User: Which surface of the CRISPR-associated endonuclease Cas2 from Roseomonas marmotae does this nanobody cover?

Target: MYVLITYDVEARRTRRFHKLLSRYLVQEQNSVFGGEMTNATLLRLHRELAKIARDDDRVFQVIAENRHNVAVSLLCKSDTNATLRNVAHDHHIKNNMVL

Starting nanobody: QVQLQESGGGLVQAGGSLRLSCAASGNLYYPYPVGWYRQAPGKERELVASINGLGNTYYADSVKGRFTISRDNAKNTVYLQMNSLKPEDTAVYYCAASRRIIFNPRLFYESDVDYWGQGTQVTVSS

Computed backbone of the complex, before any changes:
Amino acid sequence: MYVLITYDVEARRTRRFHKLLSRYLVQEQNSVFGGEMTNATLLRLHRELAKIARDDDRVFQVIAENRHNVAVSLLCKSDTNATLRNVAHDHHIKNNMVL
Amino acid sequence: QVQLQESGGGLVQAGGSLRLSCAASGNLYYPYPVGWYRQAPGKERELVASINGLGNTYYADSVKGRFTISRDNAKNTVYLQMNSLKPEDTAVYYCAASRRIIFNPRLFYESDVDYWGQGTQVTVSS
């Protein structure tokens, strides 16, 4: 399944969330992580999130059962008048990513 | 789109029991928090019980020990078992779900709710 997770926590606490989520998911933007995982792996991630989160934290997630039902893209401008274009999709498809 | 449907409400004598069901069209067996709210005539809606994605539960003091919330992921259904019912439990009961990860089920606020059911009436006669 595909999972997207975002968080909005105090700046001093973002490092722990970033470090944890980077073990499971690809960072798409600041505080935005996405990738494929099993339900068992997602539940393990939830347990680890619970260890670092405050009681009043809210972490947003989107789950799609079938990865093929999800299009992931990054819209970027190359200059002031540039048309937005998909960058992240191209990197994932070509399998020639430097990352 | 997730749609929630409550069932199991009705009329019961004081001291009796009812089991409410909240069936979801969609994916509630992934760790979405679910809560049961109730609203009596002329009163504000209040959180009665909730369950988070890890299975941690919360109960309002007025129902603790009498009500039990549970989840069947295979059926995409959340239950509220209500025992030792009192006339004060008379209300419309609503199930609610959120797409957020909520770590303390006591802190399941109405502002967190993404999906509401239509409600089911529970009436407890004296």

Model: It lies across a helix, a strand and the acidic loop joining them, with CDR3 pairing its backbone with the strand at target V59 and Q61. The complexes and every effect on binding described here come from computation, not measurement. Numbering is sequential along each chain, with no antibody scheme. Each mutant is built on the template, meaning the best design so far.

User: Binder D112 in CDR3 forms a salt bridge with target R58. What does D112K do?

Model: It is predicted to diminish binding sharply, and the mutant cannot be placed reliably on the target. Reversing the charge probably turns attraction to R58 into repulsion.

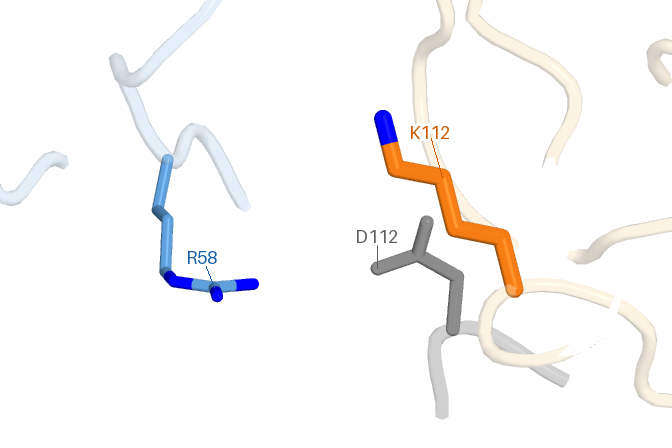
D112K beside target R58, with the old side chain gray, the new one orange and the target's residue blue. The close-ups each come from a single predicted structure, whose polar contacts are dashed; a bond that most other predictions lack is treated as absent in the text.

User: What about L54F in CDR2, where leucine rests on target H46 and R47?

Model: Predicted binding diminishes. Phenylalanine keeps H46 but trades R47 for target A50, and binder I102 leaves target R58. The rigid ring may fit this helix surface less well than leucine.

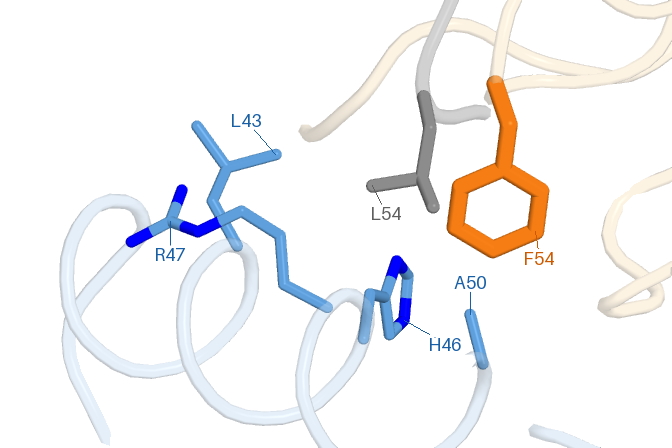
L54F with target L43, H46, R47 and A50.

User: Binder R99 lies against target F60 and pairs backbones with Q61. How does R99Y fare?

Model: Modelled binding is about unchanged, so the template stays. Tyrosine only grazes Q61, while binder Y29 gains target M1 and I63 and binder Y30 hydrogen-bonds to Q61. Those gains may offset the loss.

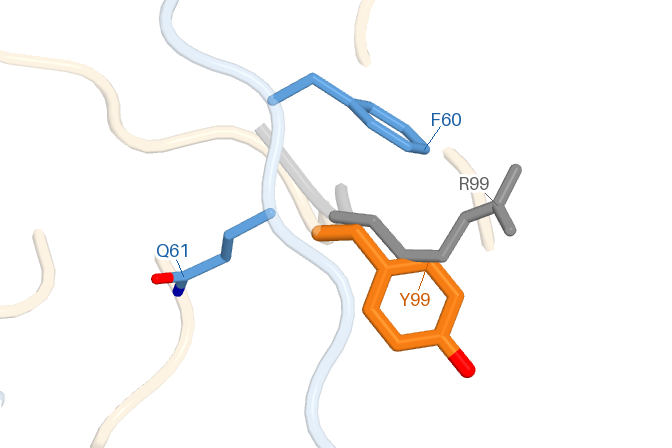
R99Y with target F60 and Q61.

User: And Y30W with N104K? Binder Y30 touches target I63, and N104 hydrogen-bonds to target D55.

Model: Together they are predicted to diminish binding greatly, leaving no dependable bound arrangement. The bulkier ring or a lost hydrogen bond could be responsible, but the swaps cannot be separated.

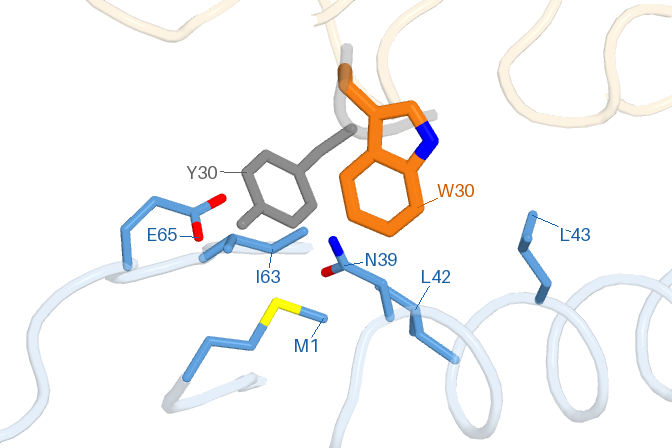
Y30W with target M1, N39, L42, L43, I63 and E65.

User: Neither L28 nor P31 in CDR1 holds a steady target contact. What happens with L28G and P31F?

Model: This pair is predicted to boost binding, and the mutant becomes the template. G28 still has no steady contact, but F31 nestles among target M1, N39, L42, L43, H46 and I63, with a backbone hydrogen bond to Q61. Binder Y32 gains target Q61 and I63, although Y30 leaves I63 and Y29 loses its hydrogen bond to target E65. The ring probably fills a largely hydrophobic pocket between helix and strand, and glycine may help the loop adjust.

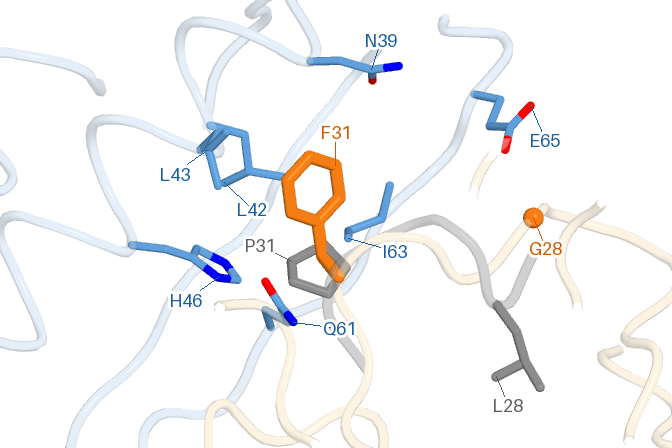
P31F and L28G with target N39, L42, L43, H46, Q61, I63 and E65.

User: What about F31G with I101Y? F31 occupies that pocket, while binder I101 touches target H46, V59 and Q61 and pairs backbones with V59.

Model: Computed binding diminishes steeply, and no trustworthy complex emerges. Glycine would empty the pocket and tyrosine could crowd the strand, so either may contribute.

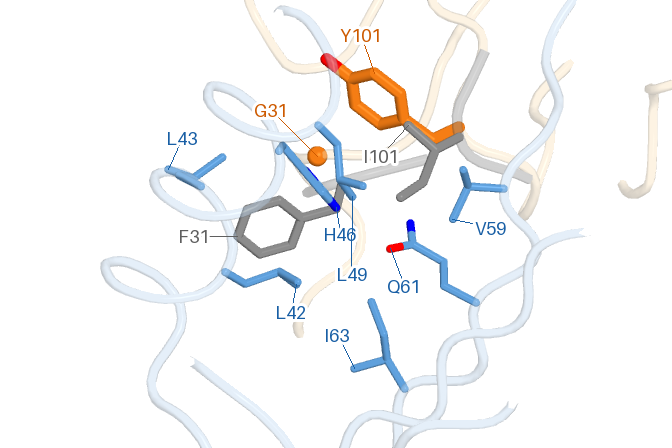
I101Y and F31G with target L42, L43, H46, L49, V59, Q61 and I63.

User: Binder N27 brushes target E65, and R100 lies on target R58 and F60. What do N27Q and R100Q do?

Model: They leave predicted binding roughly level and are not kept. Q27 meets target A64 and E65, hydrogen-bonding to the latter's backbone, while Q100 retains both of arginine's partners. This suggests that position 100 can do without a positive charge.

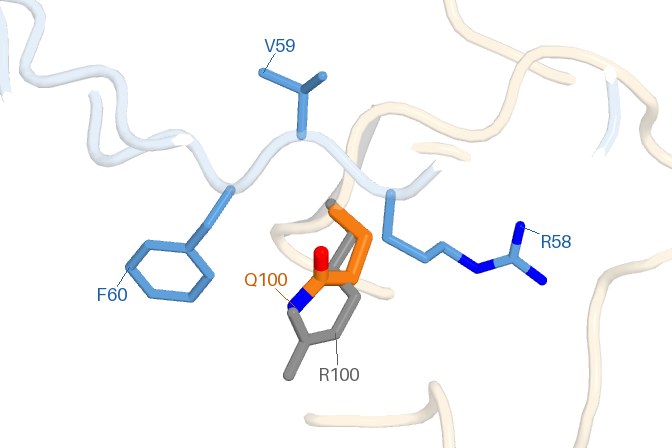
R100Q with target R58, V59 and F60.

User: How about Y32Q and I102D? Y32 covers target Q61 and I63, and I102 leans on target R58.

Model: They are expected to diminish binding severely, and the nanobody's placement becomes uncertain. Aspartate might seem a good partner for arginine, but both swaps remove nonpolar surface that probably supports the interface. Neither can be blamed alone.

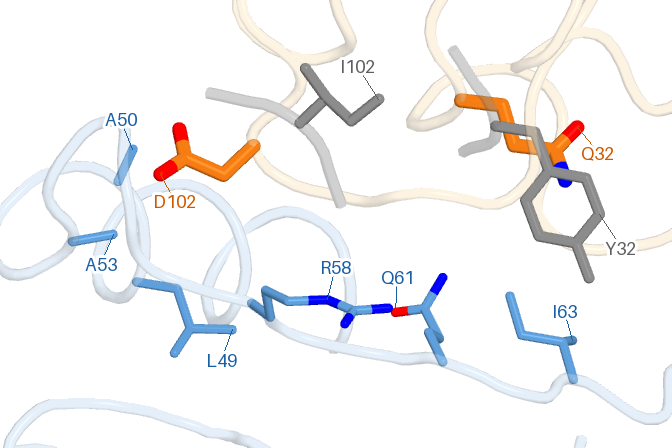
Y32Q and I102D with target L49, A50, A53, R58, Q61 and I63.

User: Binder Y30 now only skims target N39. What does Y30Q do?

Model: It boosts predicted binding and joins the template. Glutamine also just skims N39, so its own contacts do not explain the gain. Farther off, binder R100 gains hydrogen bonds to the backbone of target D55 and D57, though its charge sits near target R58 and some CDR3 packing is lost.

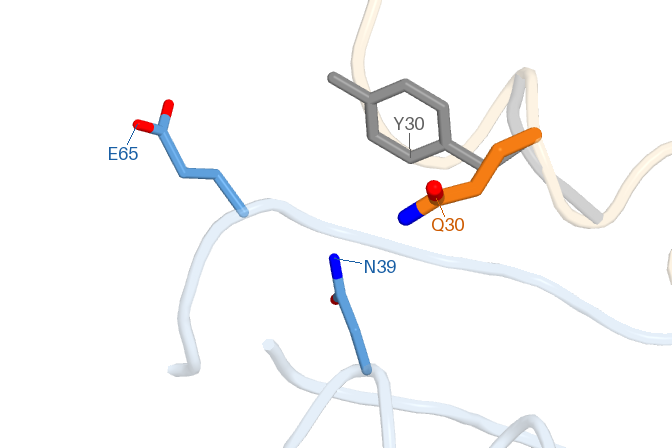
Y30Q with target N39 and E65.

User: With F31 in its pocket and L54 on target H46 and R47, what follows from F31I and L54M?

Model: Binding is predicted to diminish greatly. I31 keeps target L42, L43, H46 and I63 but loses M1, N39 and the hydrogen bond to Q61. Methionine keeps leucine's partners and adds target A50. An underfilled pocket seems the likelier cause, though this mutant does not isolate it.

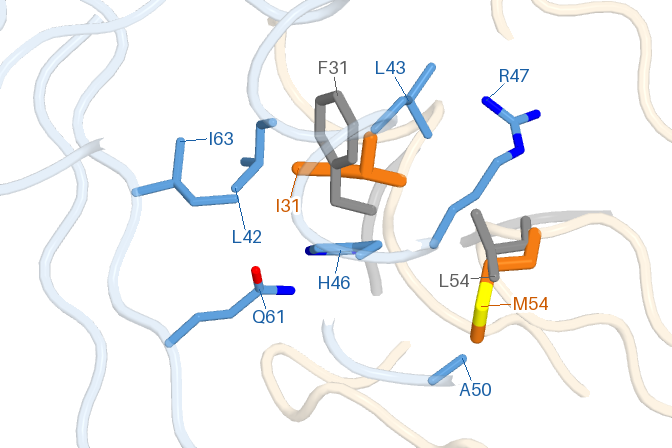
F31I and L54M with target L42, L43, H46, R47, A50, Q61 and I63.

User: And F31L alone, replacing the ring that spans the target's helix and strand?

Model: That single swap sharply diminishes modelled binding. Leucine reaches only target L42 and L43, the hydrogen bond to Q61 disappears, and binder Y32 also loses Q61. Hydrophobicity alone appears insufficient here without the ring's size and flat shape.

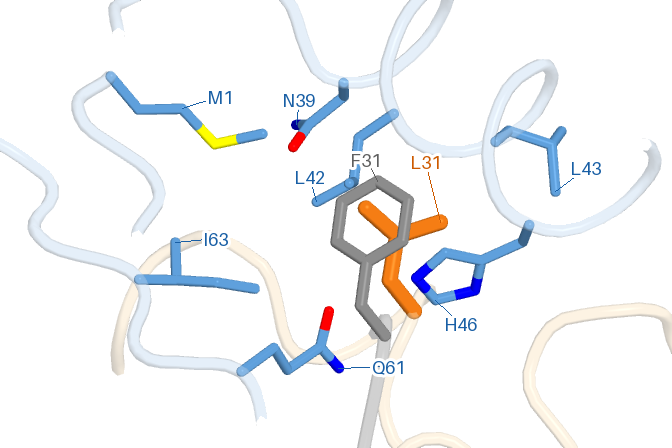
F31L with target M1, N39, L42, L43, H46, Q61 and I63.

User: In CDR2, G53 lightly touches target L43 and G55 has no steady partner. What about G53S with G55D?

Model: The prediction is a boost in binding, and both swaps enter the template. S53 hydrogen-bonds to target H46, while the binder's new D55 finds no lasting contact. Binder R99 regains target F60 and adds a hydrogen bond to Q61, as R100 gives up its bonds to the acidic loop. Serine's hydroxyl plausibly anchors CDR2 to the helix, but the credit belongs to the pair.

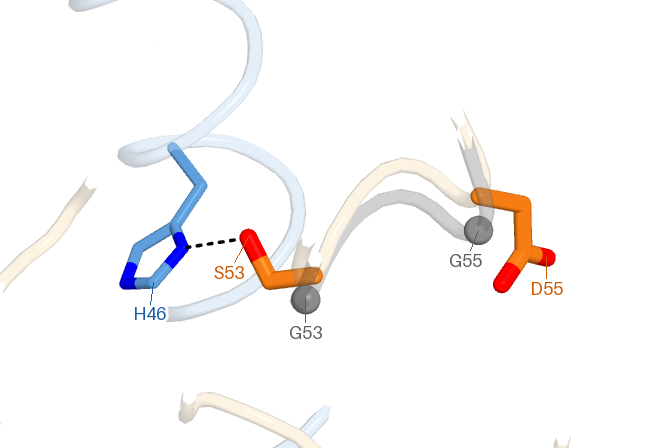
G53S and G55D with target H46.

User: Suppose F31L comes with L54A, changing both the pocket residue and the leucine on target H46 and R47?

Model: Predicted binding diminishes heavily. L31 touches only target L42, L43 and H46, alanine scarcely reaches R47, and binder Y32 loses target Q61 and I63. Both smaller side chains cover less surface, but since F31L is costly by itself in the earlier template, alanine's share is unclear.

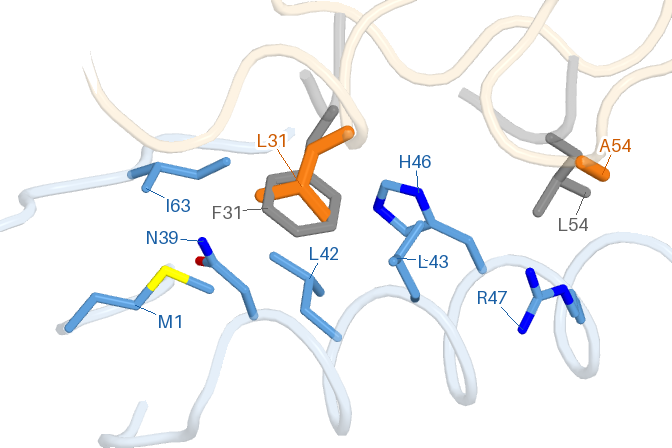
F31L and L54A with target M1, N39, L42, L43, H46, R47 and I63.

User: What of I101L with L107G? I101 sits against target H46, V59 and Q61, while L107 touches target D55 and D56 and has a backbone hydrogen bond to R58.

Model: This mutant is predicted to diminish binding. L101 preserves isoleucine's contacts, including the backbone pairing, whereas G107 loses hold of the target and binder R99 slips off target F60. The lost grip on the loop is the more likely reason, although the swaps are not separated.

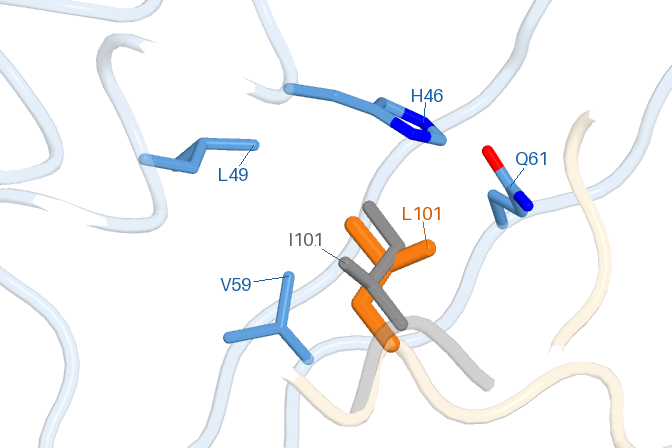
I101L with target H46, L49, V59 and Q61.

User: Binder R100 rests on target R58 and F60 in this template. How does R100L fare?

Model: Computed binding holds about steady, and the template keeps arginine. Leucine retains F60 but not R58. Together with the glutamine mutant, this suggests a tolerant position where several side chains can lie against F60.

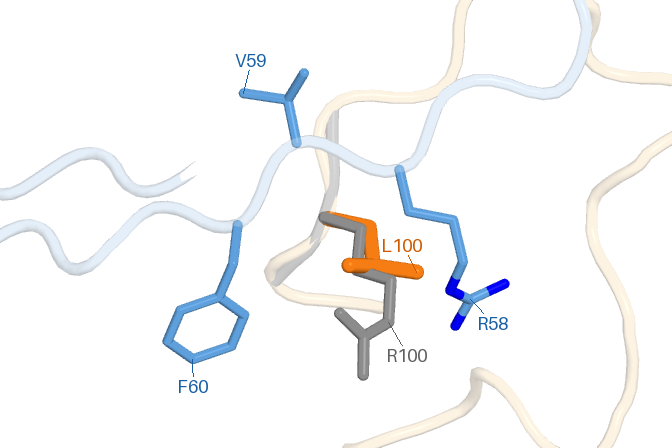
R100L with target R58, V59 and F60.

User: Binder L54 still touches target H46 and R47, now flanked by serine and aspartate. What does L54F do in this setting?

Model: Here it is predicted to diminish binding greatly. The ring again exchanges R47 for target A50, while CDR3 loses a hydrogen bond to target Q61 and some packing against target D57 and R58. Without its flanking glycines, position 54 may be less able to accommodate a ring.

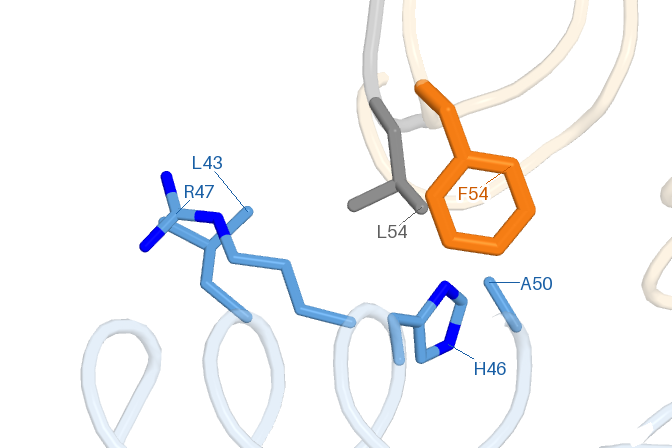
L54F between binder S53 and D55, with target L43, H46, R47 and A50.

User: Which design comes out best overall?

Model: The template carrying L28G, Y30Q, P31F, G53S and G55D, which together are predicted to boost binding greatly over the start and give a confidently modelled interface.

Final nanobody: QVQLQESGGGLVQAGGSLRLSCAASGNGYQFYPVGWYRQAPGKERELVASINSLDNTYYADSVKGRFTISRDNAKNTVYLQMNSLKPEDTAVYYCAASRRIIFNPRLFYESDVDYWGQGTQVTVSS

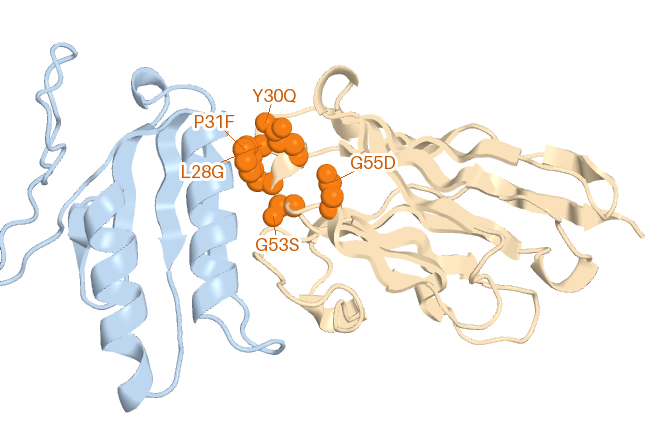
The whole final complex, with the target pale blue, the binder pale orange and side chains that differ from the start as orange spheres.

User: What does this target want from a binder?

Model: The predictions favor phenylalanine at binder position 31, bridging the target's helix and strand, with Y32 beside it on target Q61 and I63. Glutamine is preferred over tyrosine at 30, for unclear reasons. Along the helix, they favor leucine at 54 and a small hydrogen-bonding serine at 53, the latter seen only alongside aspartate at 55.

In CDR3, the favored design pairs the backbones of R99 and I101 with the target strand, lays hydrophobic F103 and L107 against the helix end and loop, and offers acidic D112 to target R58. Position 100 appears to accept varied side chains.

The predictions argue against a positive charge at 112, a smaller aliphatic residue at 31 and phenylalanine at 54. Less certainly, since the evidence comes from paired swaps, they also discourage removing nonpolar bulk from 32, 102 and 107.